The target was an HNH endonuclease from Janthinobacterium.

Target sequence: MKNDASTRQPASQAPARLSKGDFVTALRKQLQDEGKAGKSSVDVRAATLHTDVGVYPARGHSMPTCCTVMYEEMQPGDEILLTPSGGKGPTLLVRYKLPR

Starting nanobody, numbered sequentially along the chain: QVQLVESGGGLVQAGGSLRLSCAASGFISNITMTAWYRQAPGKQRELVAAIISNGNTIYADFVKGRFTISRGNAKNTVYLQMNSLSVEDTAVYYCATSGFTDDDDEIDYWGQGTQVTVSS

Predicted complex (target, then binder):
């Protein structure tokens, strides 16, 4: 029987992919920071938000979750500038009005 | 187990209207999004419209104001009102519902689809 004796992270500390909360936190921080900077709007692309949250340590398929969060955080006055044909994808582009 | 059942499809003349219904049975915790997709022969499935748990709605660019997604009073039903239909709208229309488990995993459920055929 083979055992990997080199190093083993505790099993309870090896998340496979990003969570909904990770994207909520990152998006809201961006919107807050841009609003404090005096911007009246900010354009957020799903690919960029996904990259900013990071995919380490796992290569999970977080793009649908990223897009769902972007849709959930929209308020009246926000605009979808580009909708991916599949509804969830890296090209999703949303203009968020500021301040929130 | 969640089951989604679409209804309301059929044959309609160009310029006409149809109303699709998506009824959910079973339990879905933490529902975030219910959407209509469509797939025509030889094409990829594409989003038509979605309604988010917070009430926000999303429409594909090709909808151009012709379709309206809404939630029924009973919350377990979502409608797609389709007006000014054209031949390009011919497809199988699918309902899908997304939610998250307690472990933050996204789960999607799909219906079997309802055929919409628009004749000129």
């Amino acid at each position: 029987m083979k055992n990997d004796a080199s190093t083993r992270q505790p099993a309870s500390q090896a998340p496979a992919r990003l969570s909904k909360g990770d994207f909520v936190t990152a998006l809201r921080k961006q919107l807050q920071d841009e609003g404090k900077a005096g911007k009246s709007s900010v354009d957020v692309r799903a690919a960029t938000l996904h990259t900013d949250v990071g995919v380490y340590p796992a290569r999970g398929h977080s793009m649908p979750t990223c897009c769902t969060v972007m849709y959930e955080e929209m308020q009246p006055g926000d605009e979808i500038l580009l909708t991916p044909s599949g509804g969830k994808g890296p090209t999703l582009l949303v203009r968020y009005k500021l301040p929130r | 187990q969640v089951q989604l059942v679409e209804s309301g499809g059929g044959l309609v003349q160009a310029g006409g209207s149809l109303r699709l219904s998506c009824a959910a049975s079973g339990f879905i915790s933490n529902i975030t999004m219910t959407a209509w997709y469509r797939q025509a022969p030889g094409k990829q499935r594409e989003l038509v419209a979605a309604i988010i748990s917070n009430g926000n709605t999303i429409y594909a660019d090709f909808v151009k104001g012709r379709f309206t997604i809404s939630r029924g009073n009973a919350k377990n039903t979502v409608y797609l009102q389709m007006n000014s239909l054209s031949v390009e709208d011919t497809a199988v229309y699918y309902c899908a519902t997304s939610g998250f488990t307690d472990d933050d995993d996204e789960i999607d459920y799909w219906g079997q689809g309802t055929q919409v055929t628009v004749s000129s």

All structures and outcomes here came from computation, and none from experiment.

## Variant 1: positions 56 and 108

With N to V at position 56 in CDR2 and D to I at position 108 in CDR3, the predicted interface was far worse than that of the starting design, the first reference. Binder N56 had hydrogen-bonded to the backbone of target M74, and binder D108 had grazed target K88. The variant could not be placed reliably, and neither change could be blamed alone.

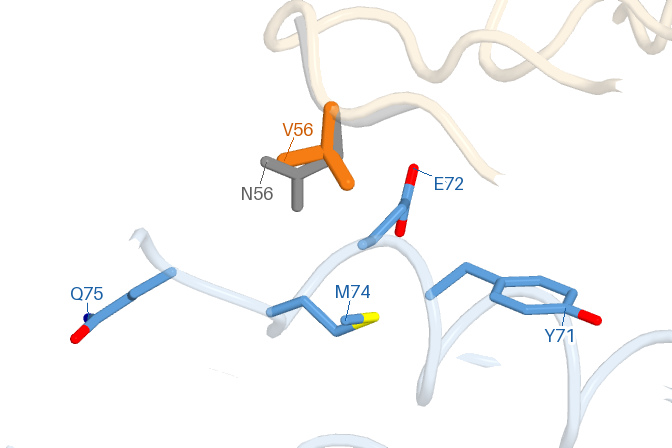
N to V at position 56, overlaid on the earlier pose near target Y71, E72 and M74, with the old side chain gray, the new orange and target residues blue. The close-ups each come from a single predicted structure, whose polar contacts are dashed; the description keeps to bonds found in a majority of the models.

## Variant 2: positions 52 and 58

The binder with I to T at position 52 and I to V at position 58 was predicted to match the reference, which stayed. Both smaller CDR2 side chains kept their partners, target Y71 and E72 for the first and Y71 and I80 for the second, suggesting that this patch tolerated trimming.

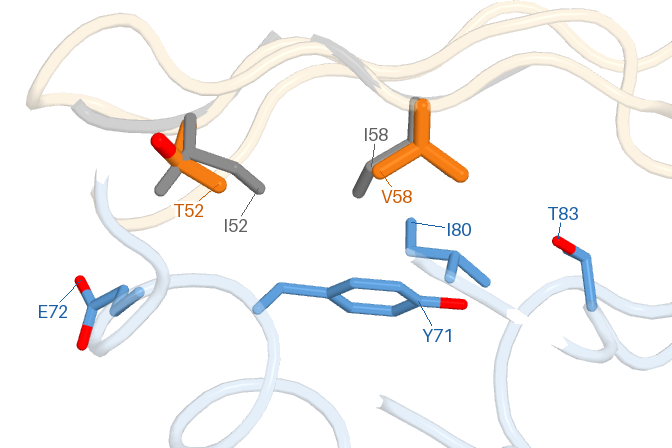
I to T at position 52 and I to V at position 58, beside target Y71, E72 and I80.

## Variant 3: position 56

My read on N to R at position 56 was no real difference in predicted affinity. The arginine still lay against target M74 and hydrogen-bonded to the backbone of Q75 instead, apparently an even trade.

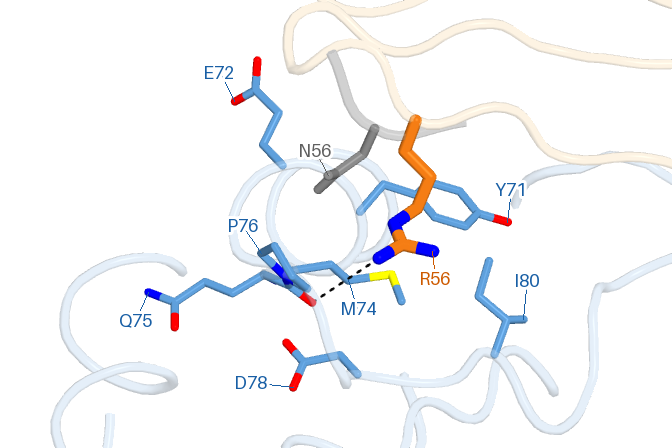
N to R at position 56, near target M74, Q75 and P76.

## Variant 4: position 52

The modelled interface for I to V at position 52 was about equal to the reference's. Valine kept target E72 but lost Y71, so that ring contact seemed dispensable here.

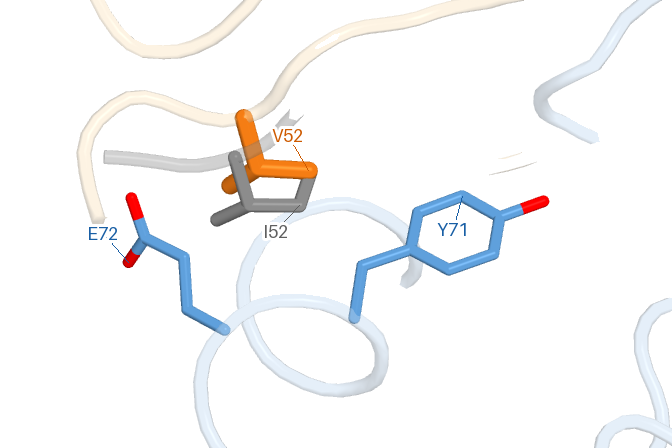
I to V at position 52, beside target Y71 and E72.

## Variant 5: position 52

The binder with I to R at position 52 was predicted to fall far short of the reference, with no dependable pose. Isoleucine had rested on target Y71 and E72. Although arginine can pair with glutamate, it was probably too long for a site that had accepted threonine and valine.

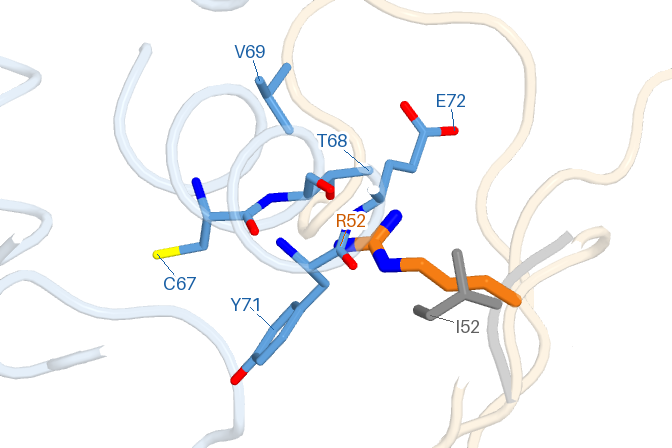
I to R at position 52, overlaid on the earlier pose near target T68, Y71 and E72.

## Variant 6: position 58

I read I to W at position 58 as a large loss in predicted affinity. Isoleucine had fitted against target Y71 and I80, and no convincing pose survived its replacement. Since valine had been tolerated, the indole's bulk was the likely problem.

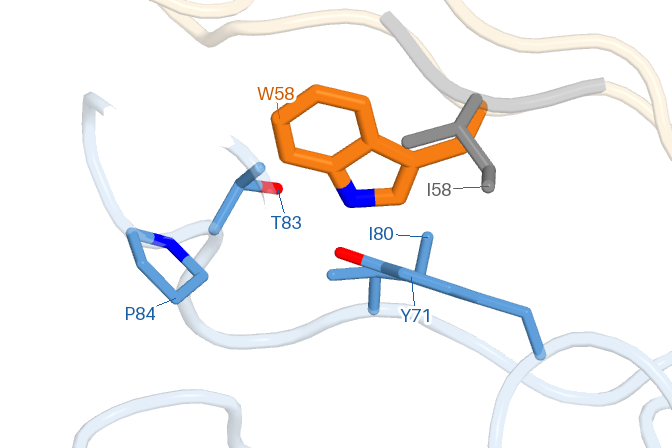
I to W at position 58, overlaid on the earlier pose near target Y71, I80 and T83.

## Variant 7: positions 98 and 105

With S to Y at position 98 and D to R at position 105, both in CDR3, the computed interface was far worse than the reference's. The serine had hydrogen-bonded to target K88, and the aspartate had formed a salt bridge with target R17. Crowding and charge repulsion were both plausible, but there was no trustworthy pose to inspect.

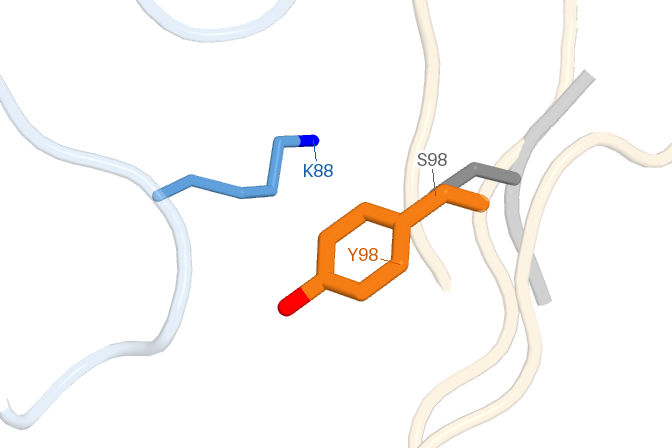
S to Y at position 98, with target K88.

## Variant 8: position 108

The binder with D to F at position 108 was expected to underperform the reference badly, and its placement was uncertain. The aspartate's faint contact with target K88 hardly explained so large a loss, though a negative charge near that lysine may have mattered.

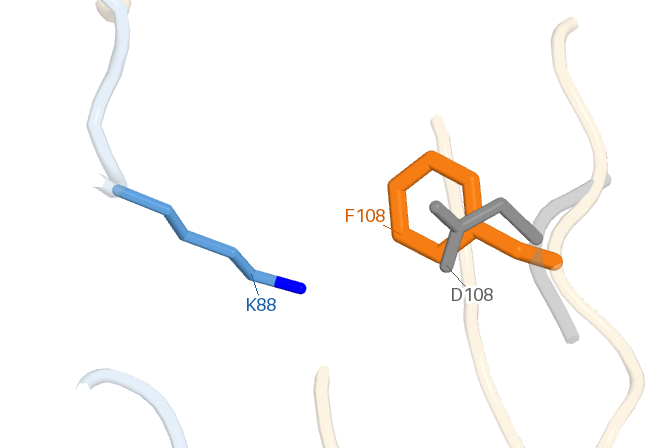
D to F at position 108, overlaid on the earlier pose near target K88.

## Variant 9: position 105

D to Y at position 105 looked like a gain in predicted affinity, and this variant became the reference. The salt bridge to target R17 gave way to packing on R17 and S19, while binder D104 moved its contact from target S19 to K20. A broad ring apparently suited this loop better than a charge pair.

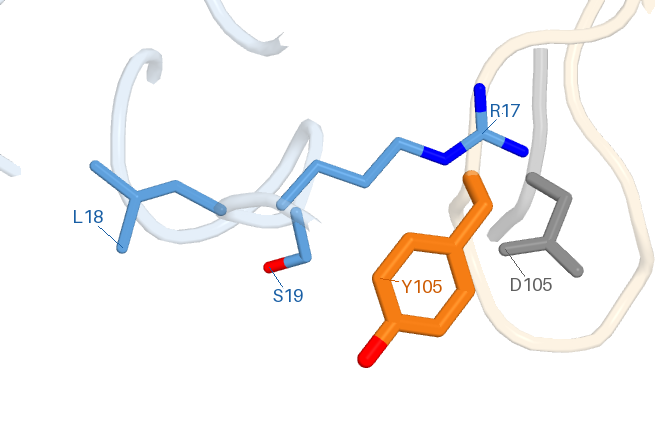
D to Y at position 105, beside target R17, L18 and S19.

## Variant 10: positions 32 and 105

For T to Y at position 32 in CDR1 with Y to S at position 105, the predicted interface was far worse than the reference's, with no reliable pose. Tyrosine may have crowded target T68 and E72, where threonine had sat, while serine removed the ring lying on target R17 and S19. Either could have been responsible.

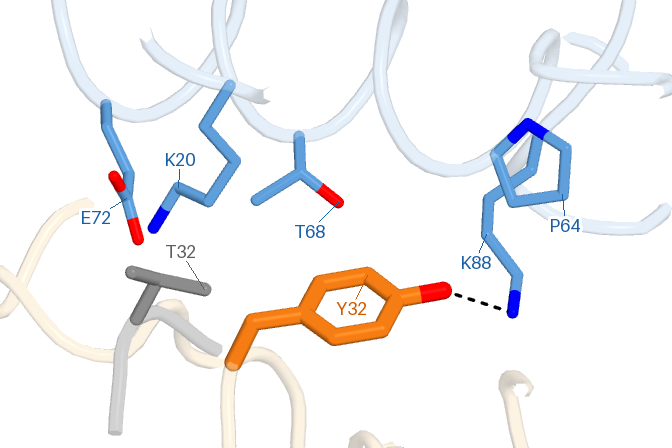
T to Y at position 32, with target K20, T68 and E72.

## Variant 11: positions 28 and 104

The binder with I to T at position 28 in CDR1 and D to G at position 104 in CDR3 was predicted to outbind the reference, and both changes were kept. Position 28 had no consistent target contact before or after. Glycine gave up packing on target K20 but preserved the hydrogen bond between their backbones. It may have relaxed the loop, but the contacts did not explain the gain, and neither change was tested alone.

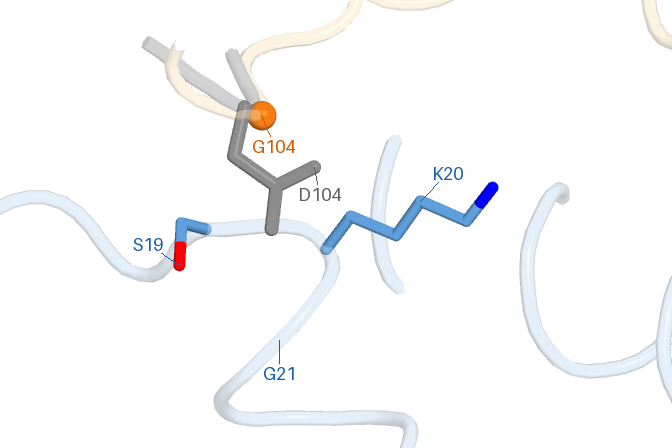
D to G at position 104, beside target S19, K20 and G21.

## Variant 12: position 56

My read on N to V at position 56 was a gain in predicted affinity, and it was carried forward. By now the asparagine only brushed target M74, whereas valine packed against it, a sensible hydrophobic pairing. This pointed to position 108 as the trouble in variant 1, although the background differed.

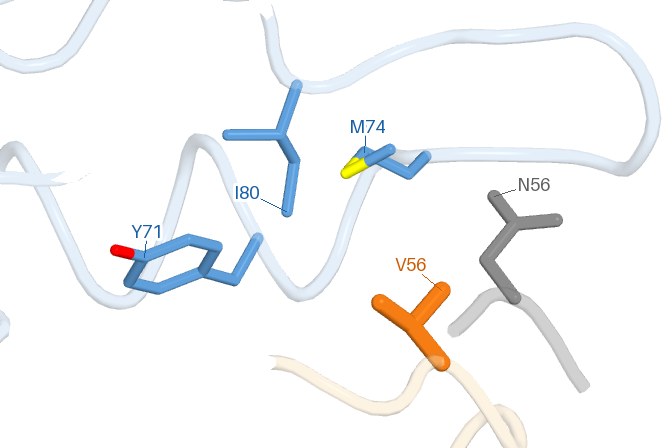
N to V at position 56, near target Y71, M74 and I80.

## Variant 13: positions 58 and 98

With I to W at position 58 and S to Q at position 98, the modelled interface was far worse than the reference's. Tryptophan exchanged target Y71 for T83, while glutamine kept the hydrogen bond to target K88 and also reached T68. The binder shifted, and its T32, M33 and L47 lost their packing, as though the added bulk had displaced it.

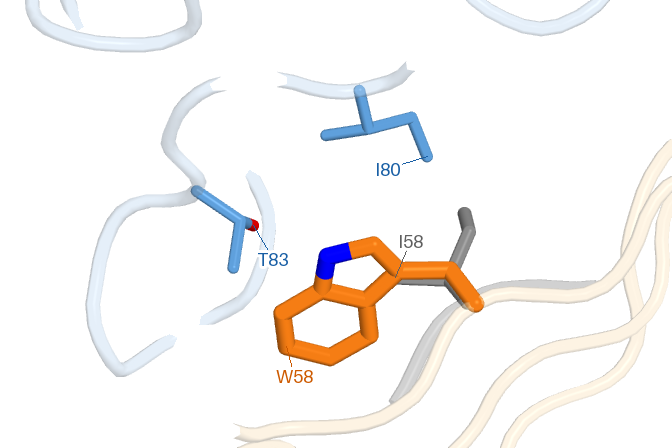
I to W at position 58 near target I80 and T83, with the old binder overlaid on the new pose.

## Variant 14: position 32

The binder with T to N at position 32 was predicted to underperform the reference. Asparagine gained a hydrogen bond to target E72 but lost threonine's contact with target T68. Even added packing elsewhere did not compensate, suggesting that threonine's compact fit mattered more.

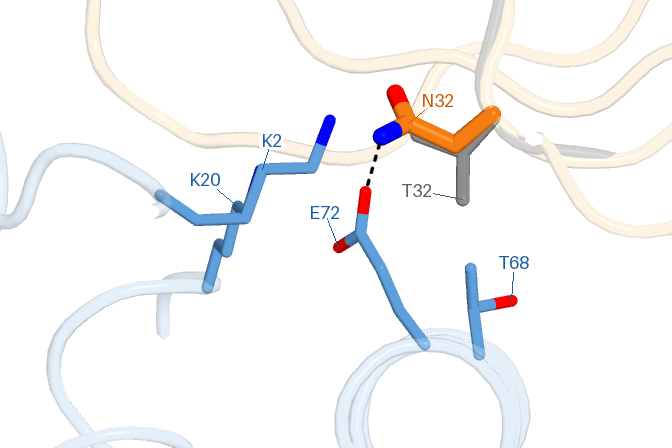
T to N at position 32 near target T68 and E72, with the old binder overlaid on the new pose.

## Variant 15: positions 105 and 106

Y to H at position 105 with E to D at position 106 made no real difference to predicted affinity, and neither was kept. Histidine still covered target R17 and S19, though not L18. The shorter CDR3 acid retained the hydrogen bond to target T68 and the salt bridge to K88, so the essential chemistry seemed intact.

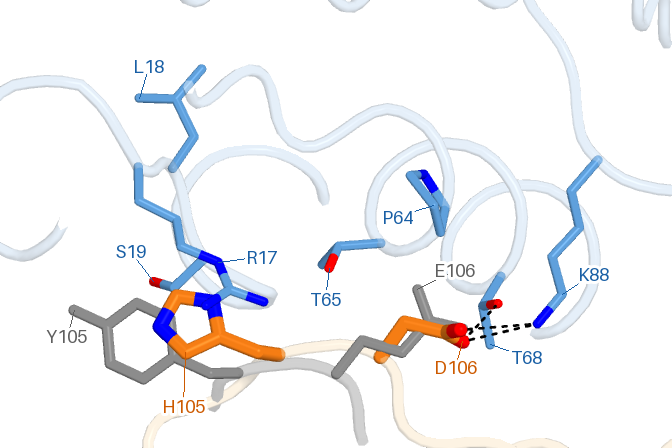
Y to H at position 105 and E to D at position 106, with target R17, S19, T68 and K88.

## Variant 16: position 58

The computed interface for I to W at position 58 alone was far worse than the reference's. Tryptophan again traded target Y71 for T83, and binder N54 lost its hydrogen bonds to the backbone of target Y71 and E72. This change could account for variant 13 by itself, leaving the effect of glutamine at position 98 unresolved.

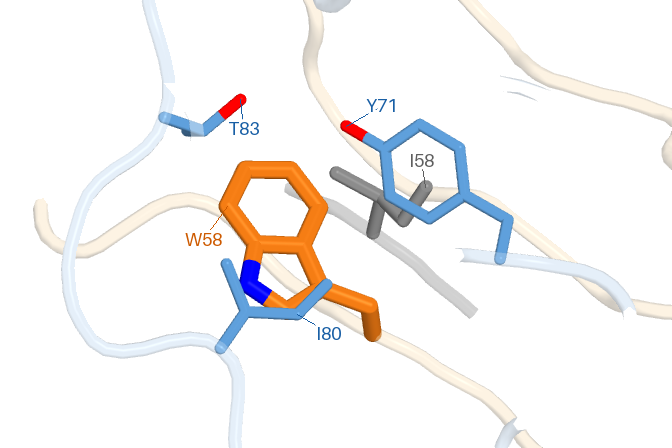
I to W at position 58, beside target Y71, I80 and T83.

## Variant 17: position 98

The binder with S to T at position 98 was predicted to match the reference, so serine stayed. Threonine made the same hydrogen bond to target K88, apparently with room for its extra methyl group.

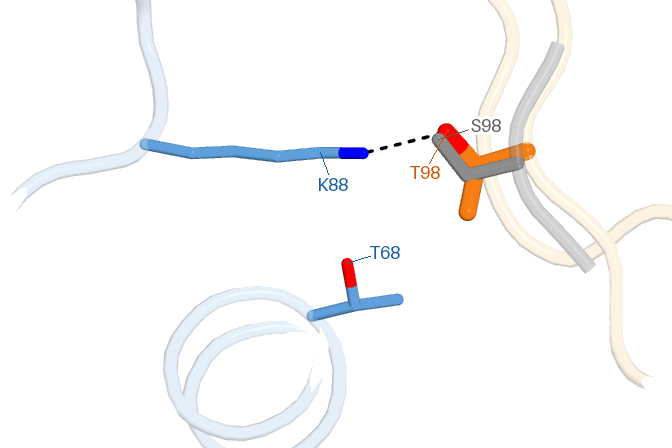
S to T at position 98, beside target T68 and K88.

## What the target wanted

The best design was variant 12, predicted to be far better than the start. It carried I to T at position 28, N to V at position 56, D to G at position 104 and D to Y at position 105.

Final sequence: QVQLVESGGGLVQAGGSLRLSCAASGFTSNITMTAWYRQAPGKQRELVAAIISNGVTIYADFVKGRFTISRGNAKNTVYLQMNSLSVEDTAVYYCATSGFTDDGYEIDYWGQGTQVTVSS

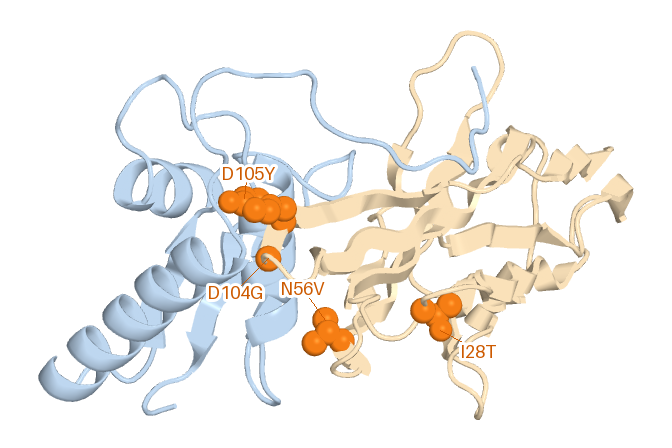
The final complex, with the target pale blue, the binder pale orange and side chains that differ from the start as orange spheres.

In CDR3, the predictions favored polar partners for target K88: a small hydroxyl at position 98 and acids at 106 and 108, both forming salt bridges in the final model. Along target R17 to K20, they favored a ring at binder position 105 and a backbone hydrogen bond from 104, where glycine sufficed. Across target T68, Y71, E72, M74 and I80, they preferred compact, branched binder residues: threonine at 32, valine at 56, and isoleucine or something slightly smaller at 52 and 58.

Binder M33 and F100 supplied further packing, while N54 and the framework's Y37 and L47 hydrogen-bonded to target backbone, though none of these was varied. The predictions argued against arginine at binder position 52, tryptophan at 58, asparagine at 32 and a hydrophobic replacement for the acid at 108.